Mutations in a nanobody against a Toprim domain-containing protein

The target was a Toprim domain-containing protein from a Candidatus Woesearchaeota archaeon, possibly a single domain of it.

Target sequence: MHHQDYELLLSFLEKIKEEKTLIIVEGKKDKRALELRGIDINQIVLLGKPLFLVVEEIVQKIDEEHLPKRVVLLTDLDVEGRKLYSTLCQDLNTHGIQINNELRNFLSKNTKLKQIEGLTSYLSTLQH

Starting nanobody, numbered sequentially along the chain: QVQLVESGGGLVQPGGSLRLSCVDSRSSDNVISENWYRQAPGKERELVAALGIRGKPSYADSVKGRFTISRDNAKNTVYLQMRDLKPEDTAVYYCNLELPGSTGGQPWGQGTQVTVSS

Here is the predicted structure of the unmutated complex.
Amino acid sequence: MHHQDYELLLSFLEKIKEEKTLIIVEGKKDKRALELRGIDINQIVLLGKPLFLVVEEIVQKIDEEHLPKRVVLLTDLDVEGRKLYSTLCQDLNTHGIQINNELRNFLSKNTKLKQIEGLTSYLSTLQH
Amino acid sequence: QVQLVESGGGLVQPGGSLRLSCVDSRSSDNVISENWYRQAPGKERELVAALGIRGKPSYADSVKGRFTISRDNAKNTVYLQMRDLKPEDTAVYYCNLELPGSTGGQPWGQGTQVTVSS
Repeated sequence: MHHQDYELLLSFLEKIKEEKTLIIVEGKKDKRALELRGIDINQIVLLGKPLFLVVEEIVQKIDEEHLPKRVVLLTDLDVEGRKLYSTLCQDLNTHGIQINNELRNFLSKNTKLKQIEGLTSYLSTLQH
Repeated sequence: QVQLVESGGGLVQPGGSLRLSCVDSRSSDNVISENWYRQAPGKERELVAALGIRGKPSYADSVKGRFTISRDNAKNTVYLQMRDLKPEDTAVYYCNLELPGSTGGQPWGQGTQVTVSS
């Protein structure tokens, strides 16, 4: 991994942290990796229940905490991950919530495979 | 066009077990999650267990360690194995499939009654 890519990834994470943007991840390992990088646990939403309930949680948090109507969505790039992504985008858009794709696009460009092992694996390569 | 048939409910003593079944007569490949809900009299319907697109189960805190959701792909059937049943588990249980673009959920079936009473 190039040093410039590492710095760019960190800048995405700092922007998320400072703007208090919600970030949606598939697994507990991804959540833990973000926490270790200083993301507030209240900004991290897990996919671990039906997606309409995840959307309700996101809408409620944004309303109650006056957060930006923009979220970062990190699902894997495989077939199942793309289904989750498109479903969430449709549902969130009906509530006026936009998807910030910058981090997801960055991660997809830094792998030659359409399957990412997850945010945890990628963040581990950045331990340097 | 989606037809879900729940079965396996009944009257059981506290501490008992039941296995609920949900048969989906269609062979849809576009399912996001397979879920069990319950509704007790005078309460809102609540999620009990979910089986996500990657086959990972999740449970409401009130049932963790006692209930197990599983799927038999050959029979297009989702099961809810309930153990150590308590009076507060008394409810009508419904299964539900989440599909892409399904805001507000799928039509609910009749459900299956579970009654836990001594």

All structures and changes in binding described here were computed predictions, with nothing measured at the bench.

The first mutant combined I53D and R54H in CDR2 with G101S in CDR3, and its predicted affinity was far lower. I53 had rested against target E80, K83 and L84, R54 had formed salt bridges with target E26, D76 and D78, and G101 had only grazed the surface. The mutant could not be placed reliably. Losing an arginine and adding a carboxylate beside so acidic a patch was a plausible cause, though the mutations were not separated. The starting design remained the baseline.

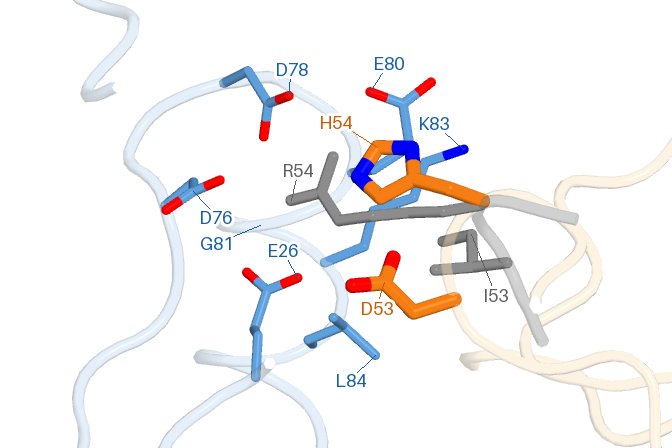
I53D and R54H laid onto the earlier pose near target E26, D76, D78, E80, K83 and L84, with old side chains gray, new ones orange and target residues blue. Here and below, any dashes link polar atoms that lie close in one sampled model; the text follows the consensus of the predictions, so the two can differ.

G52L, in CDR2, raised predicted affinity. The glycine had made no persistent contact, whereas leucine lay along the target loop at G48, K49 and P50, probably filling an empty space with nonpolar surface. Binder E98 also gained contact with target F52, while binder D29 and I53 lost their hold on target K83. This mutant became the baseline.

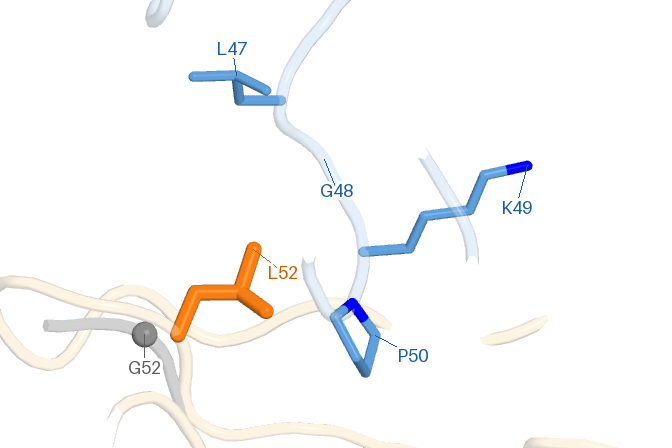
G52L beside target L47, G48, K49 and P50.

With K56E in CDR2, predicted affinity was lower. The lysine had brushed target E26 and G27; the glutamate made no lasting contact, and binder L52 came away from target P50. Charge reversal near target E26 may have mattered in this background, but such a marginal contact explained little. The baseline kept K56.

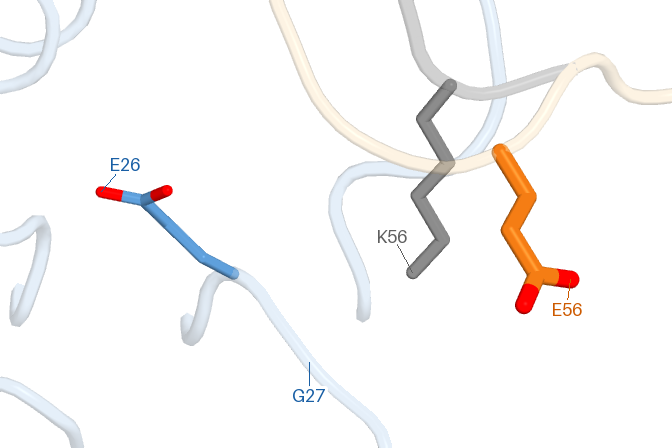
K56E near target E26 and G27.

D29S in CDR1, together with G104Y and Q106S in CDR3, left predicted affinity about the same. Binder positions 29 and 106 had no regular partner before or after. The tyrosine settled against target F52, which the glycine had scarcely reached, but the added aromatic contact came with no net benefit, and none of these mutations was kept.

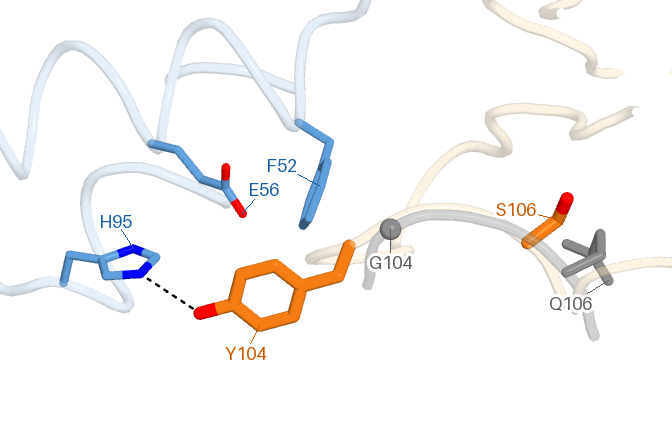
G104Y and Q106S with target F52, E56 and H95.

A mutant carrying D29Y with the CDR2 mutations A50L and L52F had lower predicted affinity and was set aside. Y29 stayed clear of the target, and L50 extended the alanine's contact with target P50 to G48 and K49. The new phenylalanine kept target G48 but exchanged K49 and P50 for L47, L51 and L84. Binder I53 regained target K83, while binder E98 lost its packing against target F52. The larger side chains touched more of the target but seemingly fitted it less well.

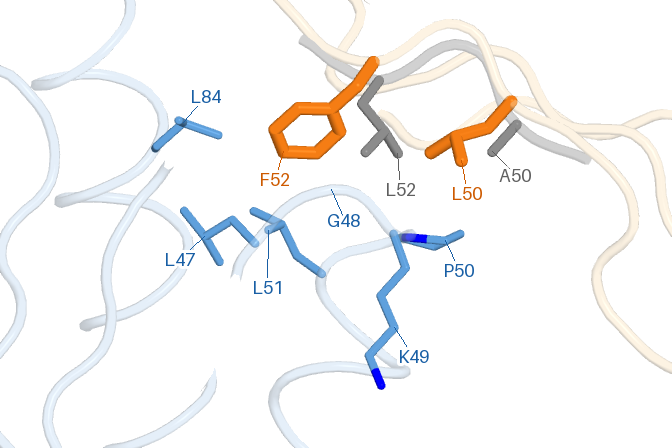
L52F and A50L among target L47, G48, K49, P50, L51 and L84.

Pairing D29K with R54Q lowered predicted affinity. Binder position 29 again made no stable contact, which pointed to position 54. In the baseline, the arginine formed salt bridges with target E26 and D78, whereas the neutral glutamine merely leaned on target E80. The acidic patch had probably lost a useful countercharge, and the baseline stood.

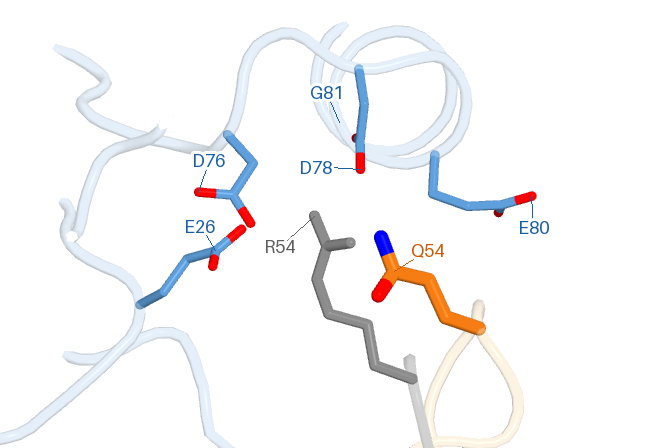
R54Q facing target E26, D76, D78 and E80.

For E98L with G104F, both in CDR3, predicted affinity was far lower. E98 had sat against target P50, L51 and F52 and hydrogen-bonded to the backbone of L51 and F52. These residues begin a helix, where exposed amide groups make a good site for a carboxylate, and a leucine side chain cannot accept such bonds. That suggested a cause, but the mutant had no trustworthy binding mode to inspect. It was not carried forward.

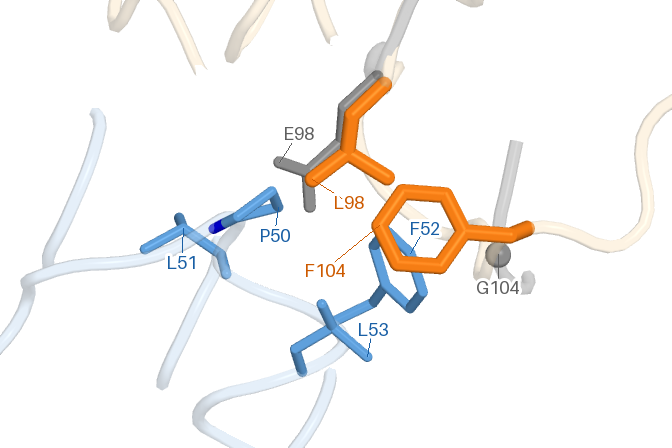
E98L and G104F laid onto the earlier pose beside target P50, L51, F52 and L53.

S33D in CDR1 combined with E98I also produced a large fall in predicted affinity, and the baseline was unchanged. The position of the nanobody again became uncertain. S33 had only skimmed target P50, so the lost hydrogen bonds of E98 seemed the likelier explanation, although a new charge near that proline could have contributed.

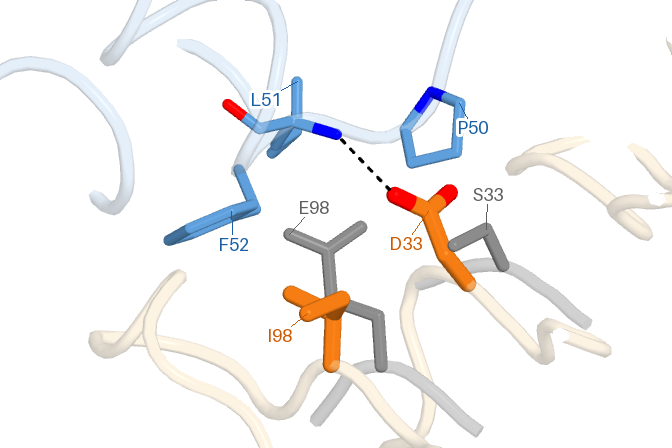
E98I and S33D near target P50, L51 and F52.

G104F on its own made no appreciable difference to predicted affinity and was not retained. Like the earlier tyrosine, the ring lay against target F52, and binder I32 picked up target T87. Since G104F was tolerated alone, E98L was most likely responsible for the large loss when the two came together.

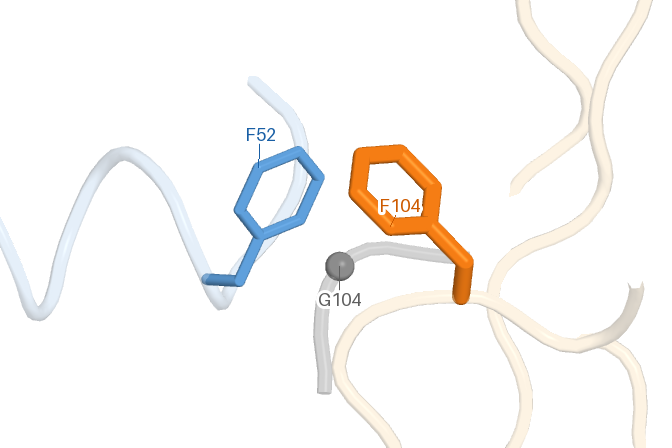
G104F beside target F52, with the old binder laid onto the new pose.

The combination of D29E, L52M and R54K gave lower predicted affinity. E29 found no partner. Methionine touched target K49 and L51, giving up the leucine's contacts with G48 and P50. Lysine still formed salt bridges, with target E26, D76 and D78, and lay against E26 and E80. With charge pairing preserved, the loss could have come from a poorer fit on the loop or from replacing arginine's broad guanidinium group. The baseline kept L52 and R54.

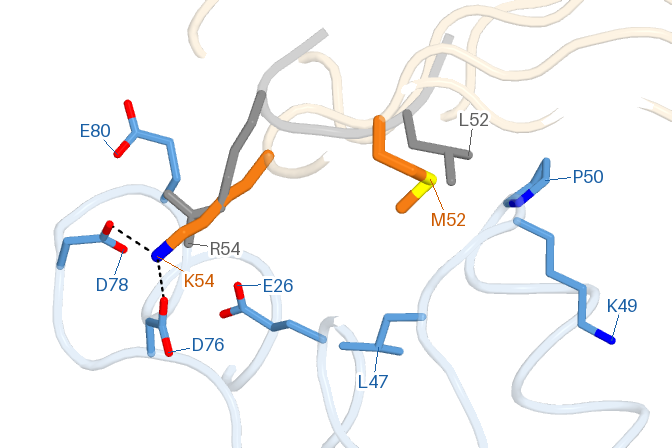
R54K and L52M with target E26, K49, P50, D76, D78 and E80.

E98Y alone sent predicted affinity far lower, and was dropped. No dependable complex emerged, but here the loss belonged to binder position 98 alone. A bulky phenol presumably could not reproduce the way the carboxylate met the backbone of target L51 and F52.

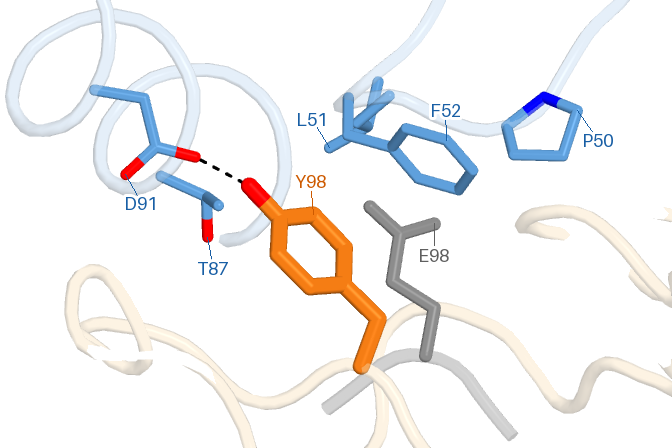
E98Y with target P50, L51, F52, T87 and D91.

When L52F was made by itself, predicted affinity was far lower. As before, the ring contacted target L47, G48, L51 and L84, leaving K49 and P50, and binder E98 no longer packed against target F52. The space seemed better shaped for leucine, which stayed. The loss had been smaller with D29Y and A50L present, so those mutations may have partly compensated.

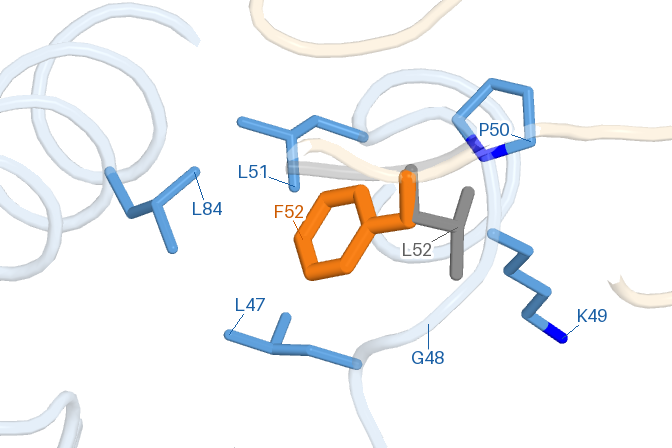
L52F among target L47, G48, K49, P50, L51 and L84.

Predicted affinity was essentially unchanged by S58H in CDR2. Histidine preserved the serine's hydrogen bond to the backbone of target G48 and added contact with K49 and P50. Binder I32 gained target K83 and T87, and framework Y37 gained target F52, while binder E98 lost target P50. The rearrangement brought no net advantage, so the baseline stayed as it was.

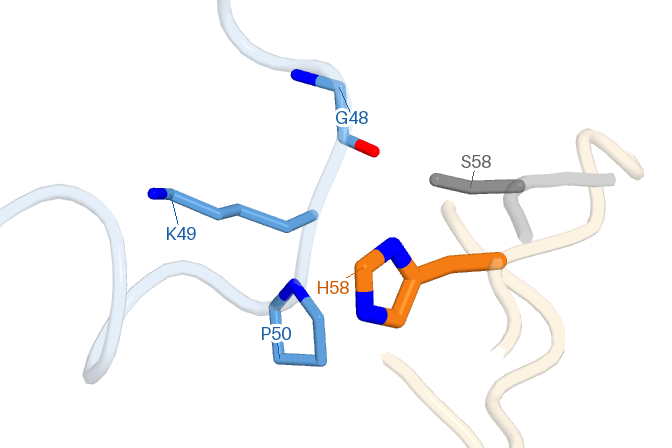
S58H beside target G48, K49 and P50.

The K56R mutant was likewise level with the baseline in predicted affinity. Where lysine had hardly met the target, arginine hydrogen-bonded to the backbone of target E26 and L47. Those bonds may only have repaid the cost of ordering and desolvating a long side chain. The mutation was not adopted.

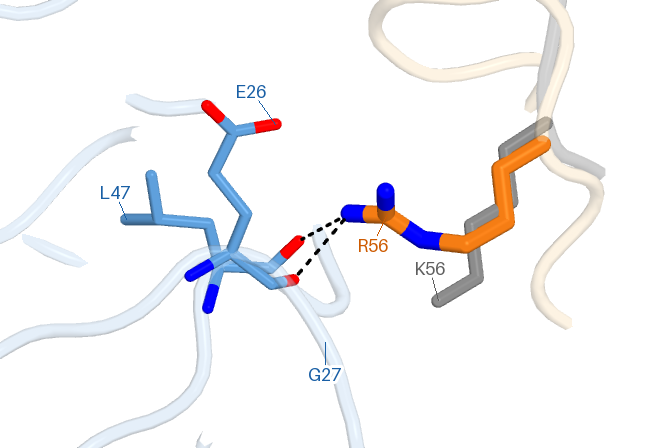
K56R near target E26, G27 and L47.

S58V with the CDR3 mutation P100A gave higher predicted affinity. Valine gave up the hydrogen bond to target G48, retaining only a glancing contact. Alanine, unlike the proline, rested on target K83, and backbone hydrogen bonds formed from binder D29 to target K83 and from binder G101 to target T87. Binder E98 lost its packing against target F52. Removing the proline may have let CDR3 settle onto the target helix, but neither mutation was tested alone. Both entered the baseline.

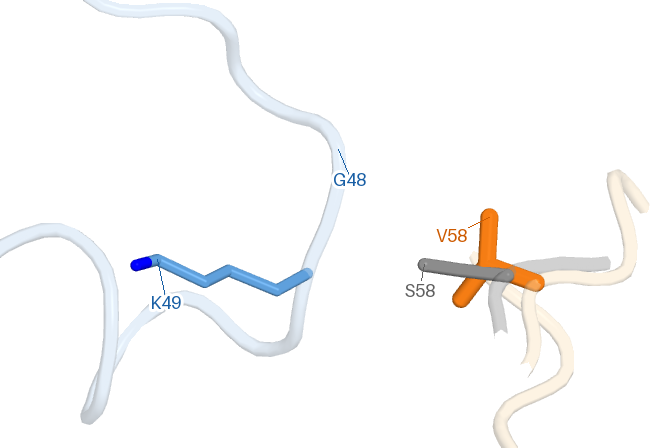
S58V beside target G48 and K49.

N35V in CDR1, I53R and E98Y together lowered predicted affinity sharply, and none was kept. N35 had contacted target P50, and I53 had lain against target E80 and L84; what replaced these contacts was unclear, because the mutant's placement was unreliable. E98Y had already been very damaging alone, so little could be concluded about the other two.

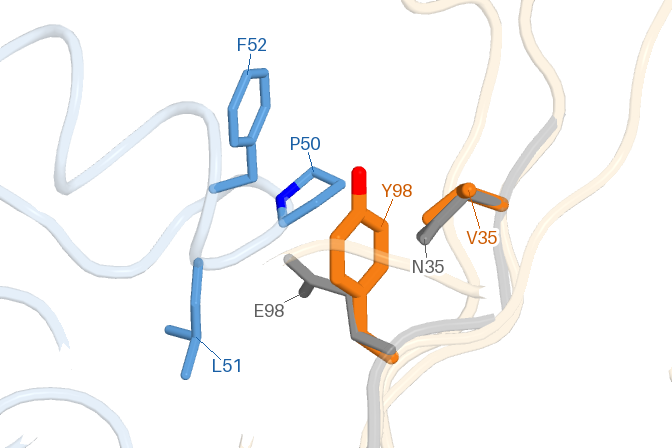
E98Y and N35V laid onto the earlier pose near target P50, L51 and F52.

With K56E and P57T in CDR2 and Q106N in CDR3, predicted affinity was higher, and all three joined the baseline. None of these positions held a persistent target contact before or after. Binder I53 regained target K83 and binder L52 lost target P50, which did not clearly explain the gain. K56E alone had been unfavorable in an earlier baseline, so its effect either depended on context or was outweighed, perhaps by a change in CDR2 flexibility without the proline.

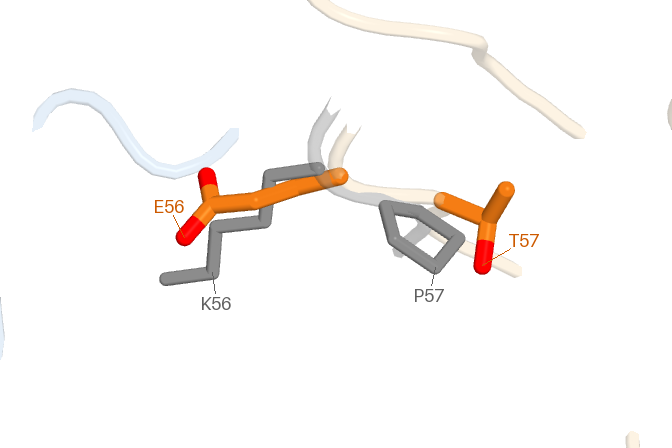
K56E and P57T, with no target residue close enough to be drawn.

I53Y combined with E98I had far lower predicted affinity and was not kept. The tyrosine retained target L84 and both touched and hydrogen-bonded to target E26, but lost E80 and K83. I98 still lay against target P50 and L51, without the hydrogen bonds to the L51 and F52 backbone. Binder L52 recovered target P50, while binder D29 lost its bond to target K83 and binder R54 its contact with target E80. The result fitted the idea that packing alone was insufficient at position 98, though I53Y may have shared the blame.

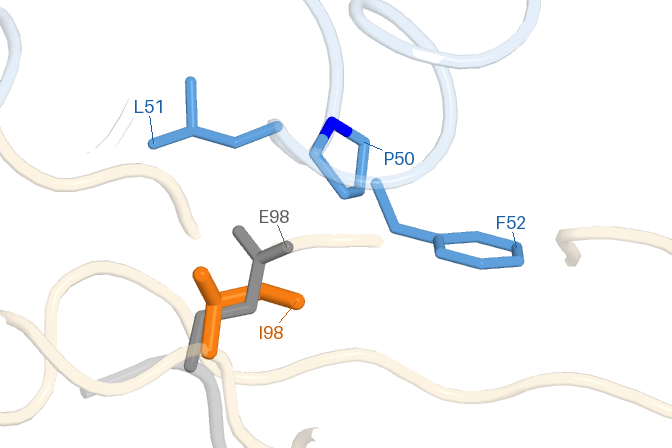
E98I beside target P50, L51 and F52.

The best design overall carried G52L, K56E, P57T, S58V, P100A and Q106N. Its predicted affinity was far higher than that of the starting nanobody, and its interface was modelled with confidence.

Final sequence: QVQLVESGGGLVQPGGSLRLSCVDSRSSDNVISENWYRQAPGKERELVAALLIRGETVYADSVKGRFTISRDNAKNTVYLQMRDLKPEDTAVYYCNLELAGSTGGNPWGQGTQVTVSS

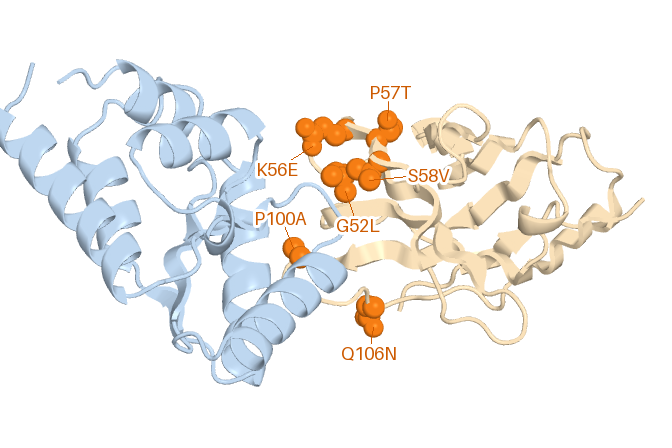
The whole final complex, with the target pale blue, the binder pale orange and the side chains that differ from the start as orange spheres.

Against this target, the predictions favored a glutamate at binder position 98, hydrogen-bonded to the backbone of target L51 and F52; every mutant with leucine, isoleucine or tyrosine there fared far worse. At binder position 52 they favored leucine against the target loop at G48 and K49, over both glycine and phenylalanine. They also favored arginine at 54, paired with target E26 and D78, and isoleucine at 53, against target E80, K83 and L84, although these two were only ever replaced alongside other mutations.

Around that core, binder I32, N35, L47 and A50 covered target P50, L51 and L53, while binder A100 and the backbones of D29 and G101 held target K83 and T87. Replacing the prolines at binder positions 57 and 100 accompanied predicted gains without being isolated as their cause. Extra contacts from R56, H58 or an aromatic residue at 104 brought no clear benefit. The changes to avoid, by these predictions, were removing the carboxylate at 98, putting phenylalanine at 52 and, less certainly, giving up the arginine at 54.